# Minibinder variants against a GIY-YIG nuclease family protein

The target is a GIY-YIG nuclease family protein from Hyphomicrobiales.

Target sequence: MNAQSILHSLVTQAQQRTADLPRDERGIYGLIDHAGQLRYIGCTTKVAENFRKRIHQRHRTGSETHSHYFSKIYNTGRMWRDRLTQRDNTDAKIAKDLRSAFIAEYCRAVCVPLTLSEREIVGLETTVIALAPPETTRWNRATSEFYQEPSDLVDLLVRKLALSREMIAAIERQRTIFEARFTRNC

Starting binder: MTVDEYFEKYKSQIDPMQLEDLLNDYDYEVVQMKRFLIRKGASDETLEKETRRLYEAMMEKLQELLRQ

In silico complex, binder last:
């Protein structure tokens, strides 16, 4: 399978919820934002670090400031956590859990399984990213980008999860901290 | 030992959120190092050496967290 056919598959295949991703396959994958747009192309090279583990576990629930792009991009508004200053903060944990649920509910992924060596998969990933339209690799190039909170979708999720009054107050305090830190509501 | 095995081993001795962040940062550093060095044509020996270096750095930070 060559890089052009891999890219074609990433942009045309049915998008899956992260929880439904294959547990026994590895290769090249794409991350789909809440608006249905491919934004990141990556790879996972080991069966033990399969597509579901890489995306549903790492990207969705991982560090906010590194290559865990779902958790980084959606670290905004009521879903904000400052991982450096809020490590023991109960409000921040509630916001992080809300973010993880948001990604599970509204984001998607696409996958191309490969039976190649780690070196070969990494080489293909590099070529696929170079071929890809810039809008589909926007997160690959982002240094400090994050989204404005998709507030209508977060409102729906808060209702779906039946968050308590205390939990709603907690995520509103996180929104206030986020807005104060970034000085603009955008 | 895998990142998941480290988490299970130490989650009762270190704040789980701090432990998760440390292990995820390590995973990221290894992935980025491999991507960079493979693109440069580095040997498997070089990849193994750099992986070991990043592992040792992660273990140093883990020991710091355990001392808290």
């Amino acid at each position: 399978m060559n890089a052009q056919s891999i890219l074609h598959s990433l942009v045309t295949q049915a998008q899956q919820r992260t929880a439904d991703l294959p547990r026994d396959e590895r290769g090249i994958y794409g991350l789909i934002d809440h608006a249905g747009q491919l934004r990141y192309i990556g790879c996972t090279t080991k069966v033990a670090e399969n597509f579901r583990k890489r995306i549903h576990q790492r990207h969705r629930t991982g560090s906010e400031t590194h290559s865990h792009y779902f958790s980084k991009i959606y670290n905004t508004g009521r879903m904000w956590r400052d991982r450096l200053t809020q490590r023991d903060n109960t409000d921040a944990k509630i916001a992080k859990d809300l973010r993880s649920a948001f990604i599970a509910e509204y984001c998607r992924a696409v996958c191309v399984p490969l039976t190649l060596s780690e070196r070969e998969i990494v080489g293909l990933e590099t070529t696929v990213i170079a071929l890809a339209p810039p809008e589909t690799t926007r997160w690959n190039r982002a240094t400090s980008e994050f989204y404005q909170e998709p507030s209508d979708l977060v409102d729906l999720l808060v209702r779906k999860l039946a968050l308590s009054r205390e939990m709603i107050a907690a995520i509103e305090r996180q929104r206030t901290i986020f807005e104060a830190r970034f000085t603009r509501n955008c | 030992m895998t990142v998941d095995e480290y988490f299970e081993k130490y989650k009762s001795q270190i704040d789980p959120m701090q432990l998760e962040d440390l292990l995820n940062d390590y995973d990221y550093e290894v992935v980025q190092m491999k991507r960079f060095l493979i693109r440069k044509g580095a040997s498997d020996e070089t990849l193994e050496k750099e992986t070991r270096r990043l592992y040792e750095a992660m273990m140093e930070k883990l020991q710091e967290l355990l001392r808290q």

All structures and outcomes here are computed predictions, not laboratory measurements.

## 1. D25N

As a result of D25N, predicted affinity toward the target falls. Binder Asp25, on helix 2, forms a salt bridge with target Arg83. Asparagine has nearly the same shape but no charge, and this candidate cannot be placed reliably on the target, suggesting that the charge matters. The starting design remains the running best.

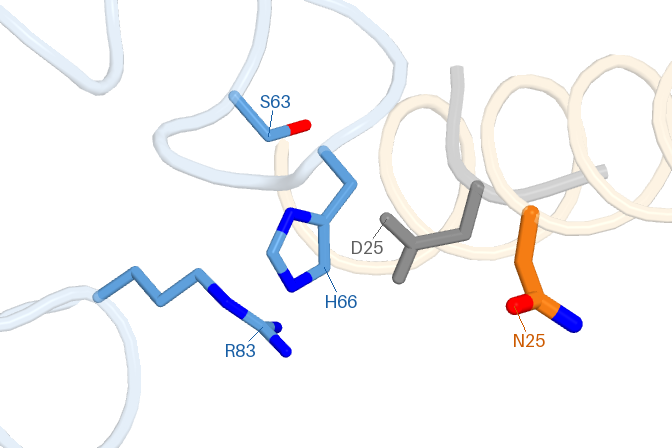
D25N near target Ser63, His66 and Arg83, with the old side chain gray, the new one orange and target residues blue. The close-ups each come from a single predicted structure, whose polar contacts are dashed; the text follows the consensus of the predictions, so the two can differ.

## 2. V31Y

For predicted binding, V31Y is neutral. Binder Val31, on helix 2, has no consistent partner, whereas tyrosine hydrogen bonds to target Glu125. The added bond brings no evident advantage, and valine stays.

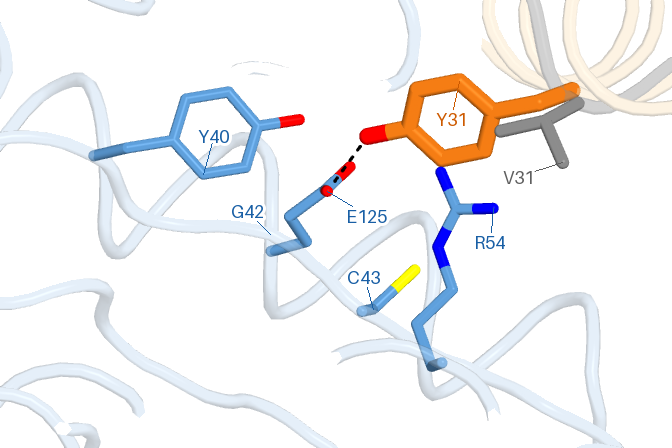
V31Y with target Tyr40, Arg54 and Glu125.

## 3. M17W

This candidate models M17W, which appears to leave binding unaffected. Binder Met17, on helix 2, rests against target Arg81, Arg87 and Lys93. Tryptophan exchanges the Arg81 contact for one with target Ala92, apparently an even trade.

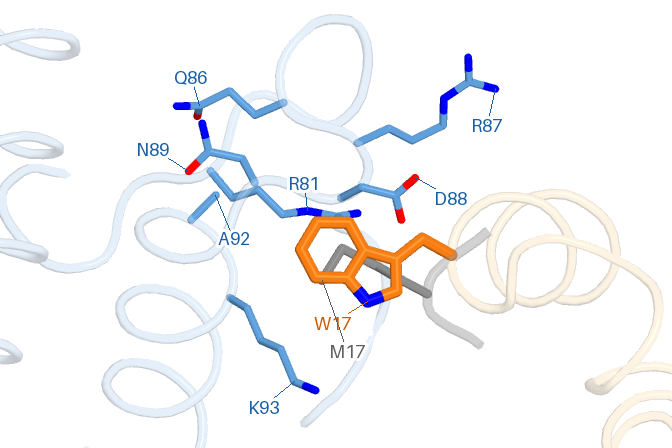
M17W with target Arg81, Arg87, Ala92 and Lys93.

## 4. Q18E

With Q18E, predicted affinity is neither gained nor lost. Binder Gln18, on helix 2, lies against target Arg87, which glutamate only grazes despite its complementary charge. Elsewhere, binder Arg35 gains a hydrogen bond to target Tyr40.

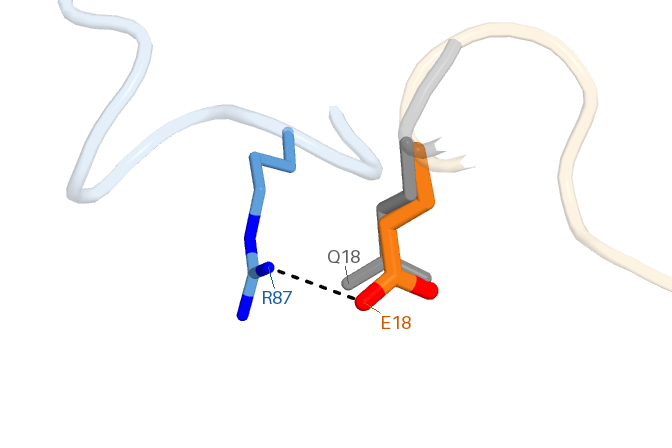
Q18E beside target Arg87.

## 5. S43D

For modeled binding, S43D makes little difference. Serine and aspartate at this binder loop position both merely brush target Arg119, so the new charge forms no salt bridge.

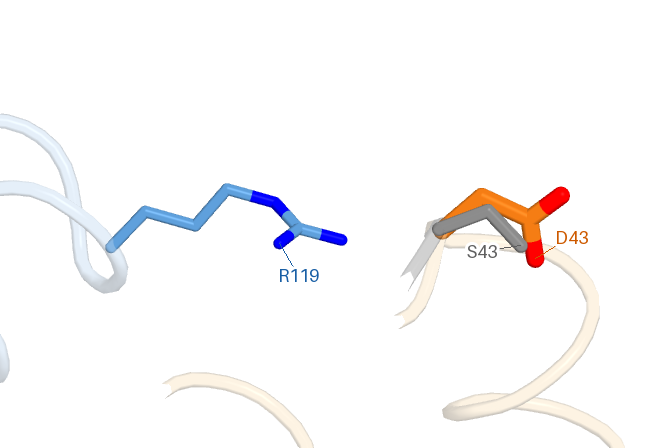
S43D beside target Arg119.

## 6. Q32M

Modeled here is Q32M, and binding appears unchanged. Neither side chain at this helix 2 position holds a steady target contact, although binder Tyr28 picks up a hydrogen bond to target His66.

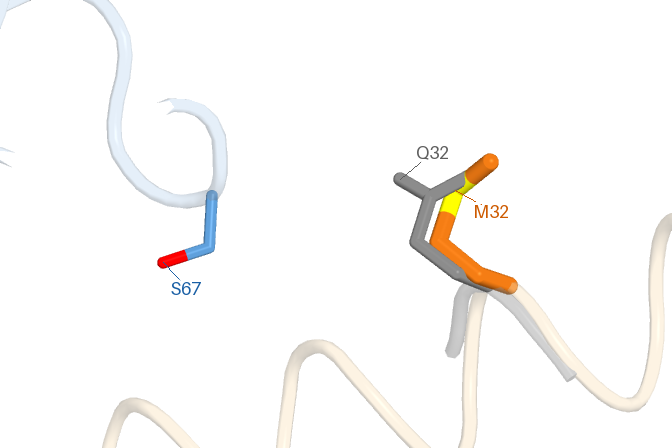
Q32M near target Ser67.

## 7. I38T

As a result of I38T, predicted affinity drops sharply. Binder Ile38, on helix 2, nestles against target Arg119 and Val122. With the smaller, polar threonine, no dependable binding arrangement emerges, which suggests that this hydrophobic contact anchors the interface.

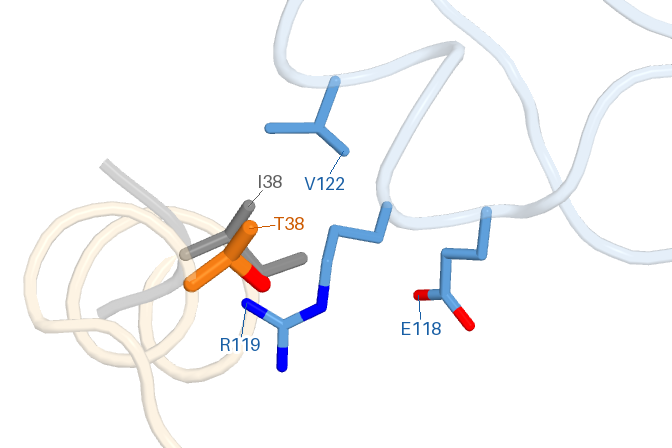
I38T with target Glu118, Arg119 and Val122.

## 8. Y28D

For predicted binding, Y28D is beneficial. Binder Tyr28, on helix 2, leans on target His66 and Ser67. Aspartate hydrogen bonds to Ser67 and sits against both it and target His68. Binder Asn24 trades its His68 contact for a hydrogen bond to the backbone of target Thr61, among other shifts. A short polar side chain may suit this polar loop better. The running best now carries Y28D.

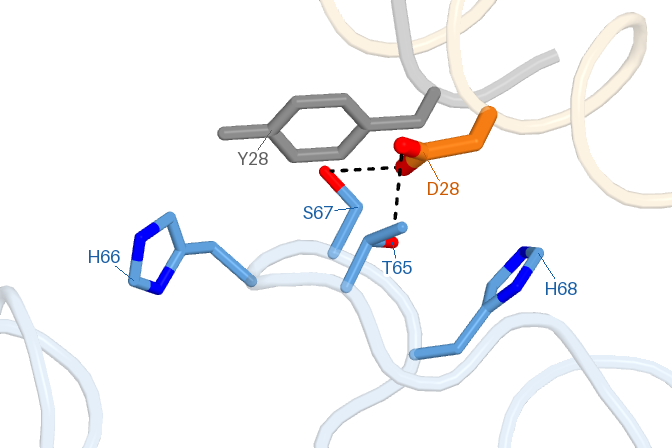
Y28D with target His66, Ser67 and His68.

## 9. R39Y

This candidate models R39Y, which appears to impair binding. In the running best, binder Arg39 on helix 2 forms a salt bridge with target Glu125. Tyrosine finds no lasting partner, and the lost charge pair probably explains the decline. Arginine stays.

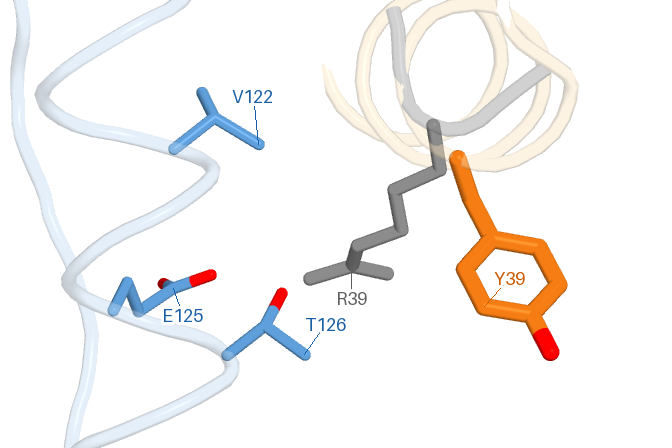
R39Y with target Val122, Glu125 and Thr126.

## 10. M17L

With M17L, predicted affinity holds level. Leucine keeps binder Met17's contacts with target Arg81, Arg87, Asp88 and Lys93, and adds Lys96. Together with M17W, this suggests that the site accepts hydrophobic side chains of varied shape. Methionine stays.

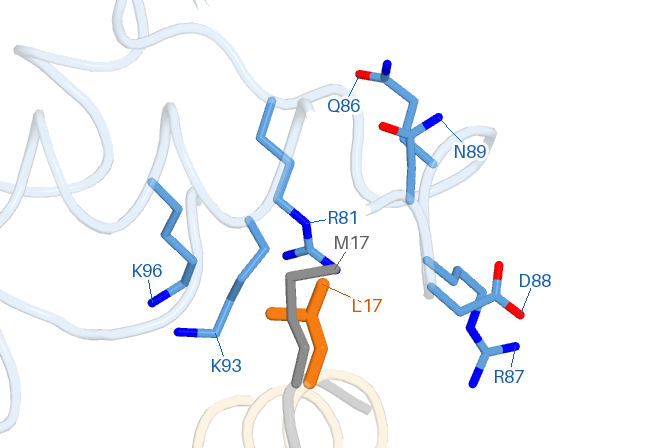
M17L with target Arg81, Arg87, Asp88, Lys93 and Lys96.

## 11. D21W

For predicted binding, D21W is strongly detrimental. Binder Asp21, on helix 2, forms salt bridges with target Arg81 and Arg83. Tryptophan touches both, plus target Arg87, but cannot pair with their charges. Binder Asn24 and Asp25 also lose hydrogen bonds. The bridges seem to far outweigh any repulsion between Asp21 and nearby target Glu64.

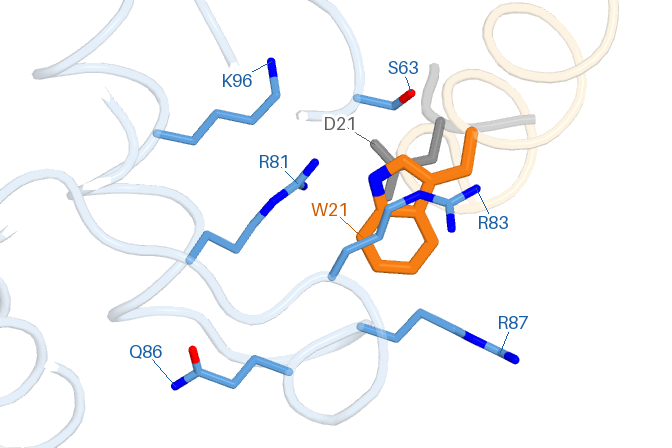
D21W with target Arg81, Arg83 and Arg87.

## 12. D25Y

Modeled here is D25Y, and it appears to weaken binding. Binder Asp25 hydrogen bonds to target Ser63 and pairs with target Arg83, while tyrosine only skims them. Since a small and a large uncharged replacement both fare worse, the carboxylate is probably what counts.

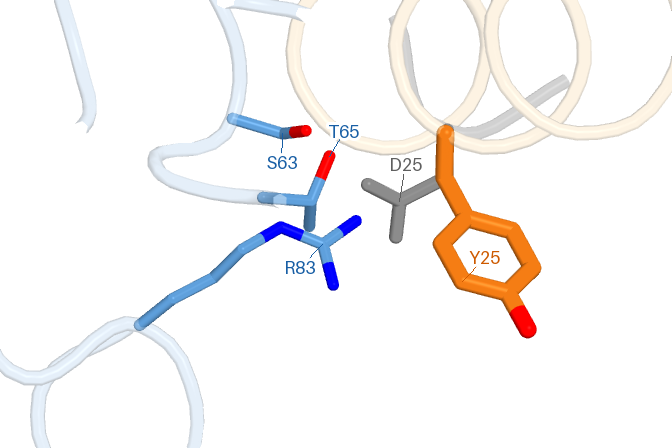
D25Y with target Ser63, Thr65 and Arg83.

## 13. D15Y

As a result of D15Y, computed affinity is neither gained nor lost. Binder Asp15, in a loop, hardly reaches target Arg87 and Asp88. Tyrosine settles against Asp88 and removes a negative charge beside it, yet this peripheral position seems to contribute little.

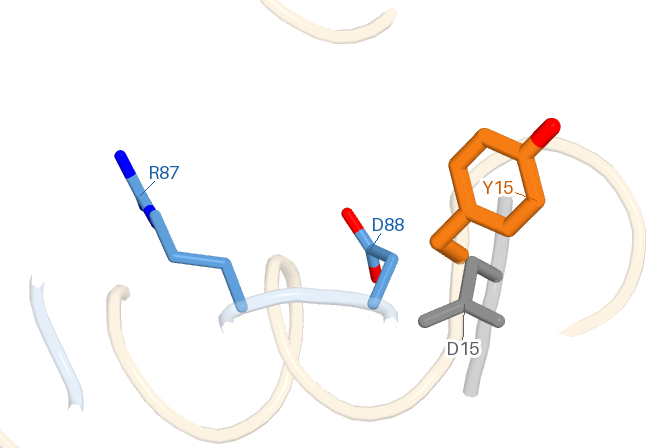
D15Y with target Arg87 and Asp88.

## 14. D28M

For modeled binding, D28M is detrimental. Methionine lies against target His66 and Ser67, as tyrosine does, but lacks binder Asp28's hydrogen bond to Ser67. Binder Asn24 loses its bond to target Thr61, and binder Asp27 its salt bridge with target Arg58. The compact aspartate, which stays, may help seat its neighbors.

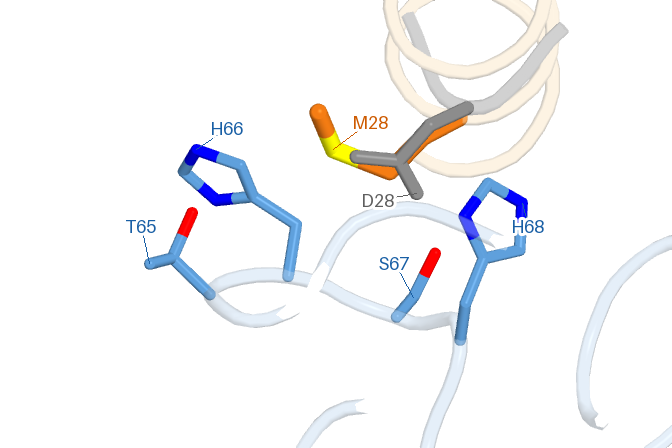
D28M with target His66, Ser67 and His68.

## 15. I38V

This candidate models I38V, which appears to impair binding. Binder Ile38 spans target Glu118, Arg119 and Val122, whereas valine, one carbon smaller, reaches only Val122. Alongside I38T, this suggests that both size and nonpolar character matter.

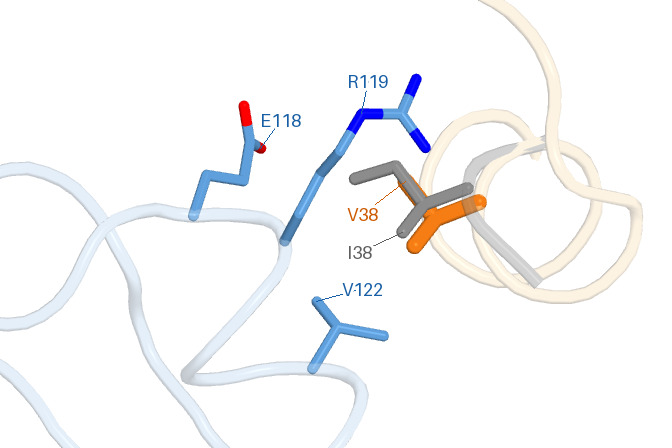
I38V with target Glu118, Arg119 and Val122.

## 16. R35K

As a result of R35K, predicted affinity rises. Binder Arg35, on helix 2, hydrogen bonds to the backbone of target Cys43 and pairs with target Glu125. Lysine leaves Cys43 but keeps the salt bridge and lies against Glu125. Binder Arg39 gains a hydrogen bond to target Thr126, while binder Asp28 loses one to target Ser67. These mixed changes do not clearly explain the gain. R35K joins Y28D in the running best.

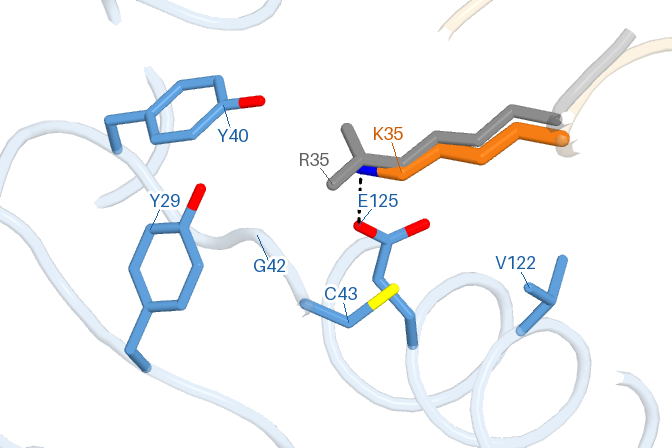
R35K with target Tyr40, Cys43 and Glu125.

## 17. K34R

For predicted binding, K34R is beneficial. Binder Lys34, on helix 2, sits near the like charge of target Lys46. Arginine does too, but adds a salt bridge with target Glu118. Lysine forms that bridge in some other candidates, so the longer arginine may simply hold it more readily. K34R joins the running best.

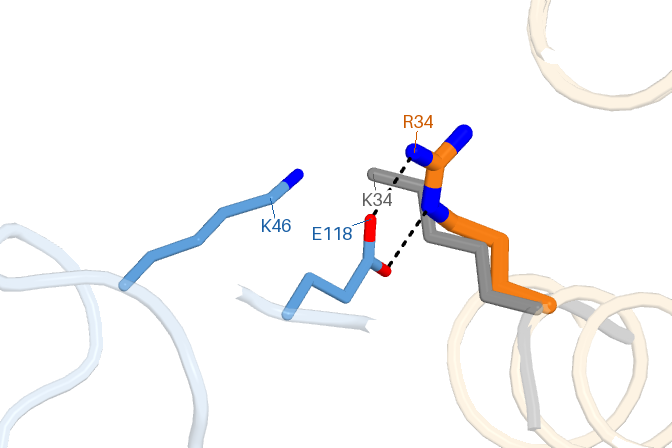
K34R with target Lys46 and Glu118.

## 18. Q18H

Modeled here is Q18H, and it appears to leave binding unaffected. Histidine preserves binder Gln18's hydrogen bond to target Asp88 and adds contact with target Arg87, while binder Met17 loses touch with target Arg81. Glutamine stays.

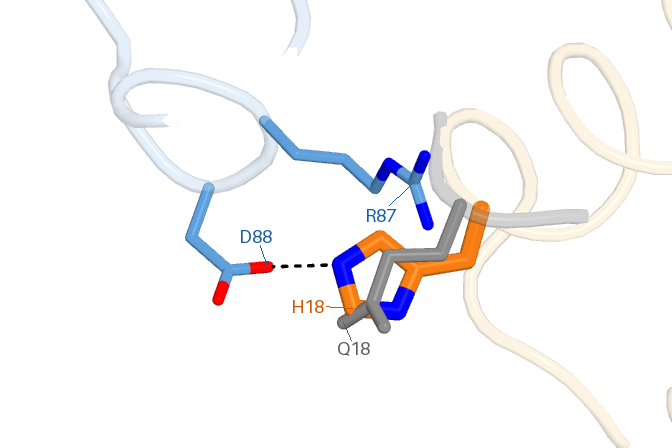
Q18H with target Arg87 and Asp88.

## What the predictions favor

The best design overall carries Y28D+K34R+R35K. It is predicted to bind far better than the starting design, with a confidently modeled interface.

Final binder: MTVDEYFEKYKSQIDPMQLEDLLNDYDDEVVQMRKFLIRKGASDETLEKETRRLYEAMMEKLQELLRQ

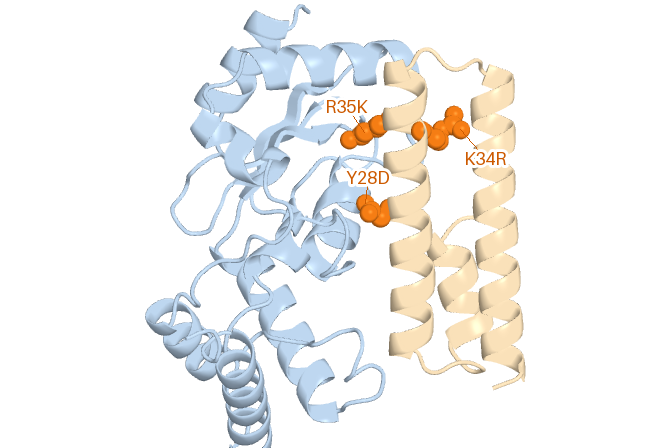
The final complex, with the target pale blue, the binder pale orange and side chains that differ from the start as orange spheres.

Binder helix 2 carries most of the interface. Along one stretch, the predictions favor short acidic side chains: binder Asp21 and Asp25 facing the target's Arg81 and Arg83 patch, and binder Asp28 against the target loop from His66 to His68. Farther along they favor positive charge, with binder Arg34 meeting target Glu118, and binder Lys35 and Arg39 meeting target Glu125. The choice between lysine and arginine depends on the position. Among these charges, binder Ile38 supplies a hydrophobic contact with target Arg119 and Val122.

The predictions disfavor uncharged replacements at binder positions 21, 25, 28 and 39, and a smaller or polar side chain at 38. Binder positions 15, 17, 18, 31, 32 and 43 tolerate the mutations tried but gain nothing from them, even where a new contact forms.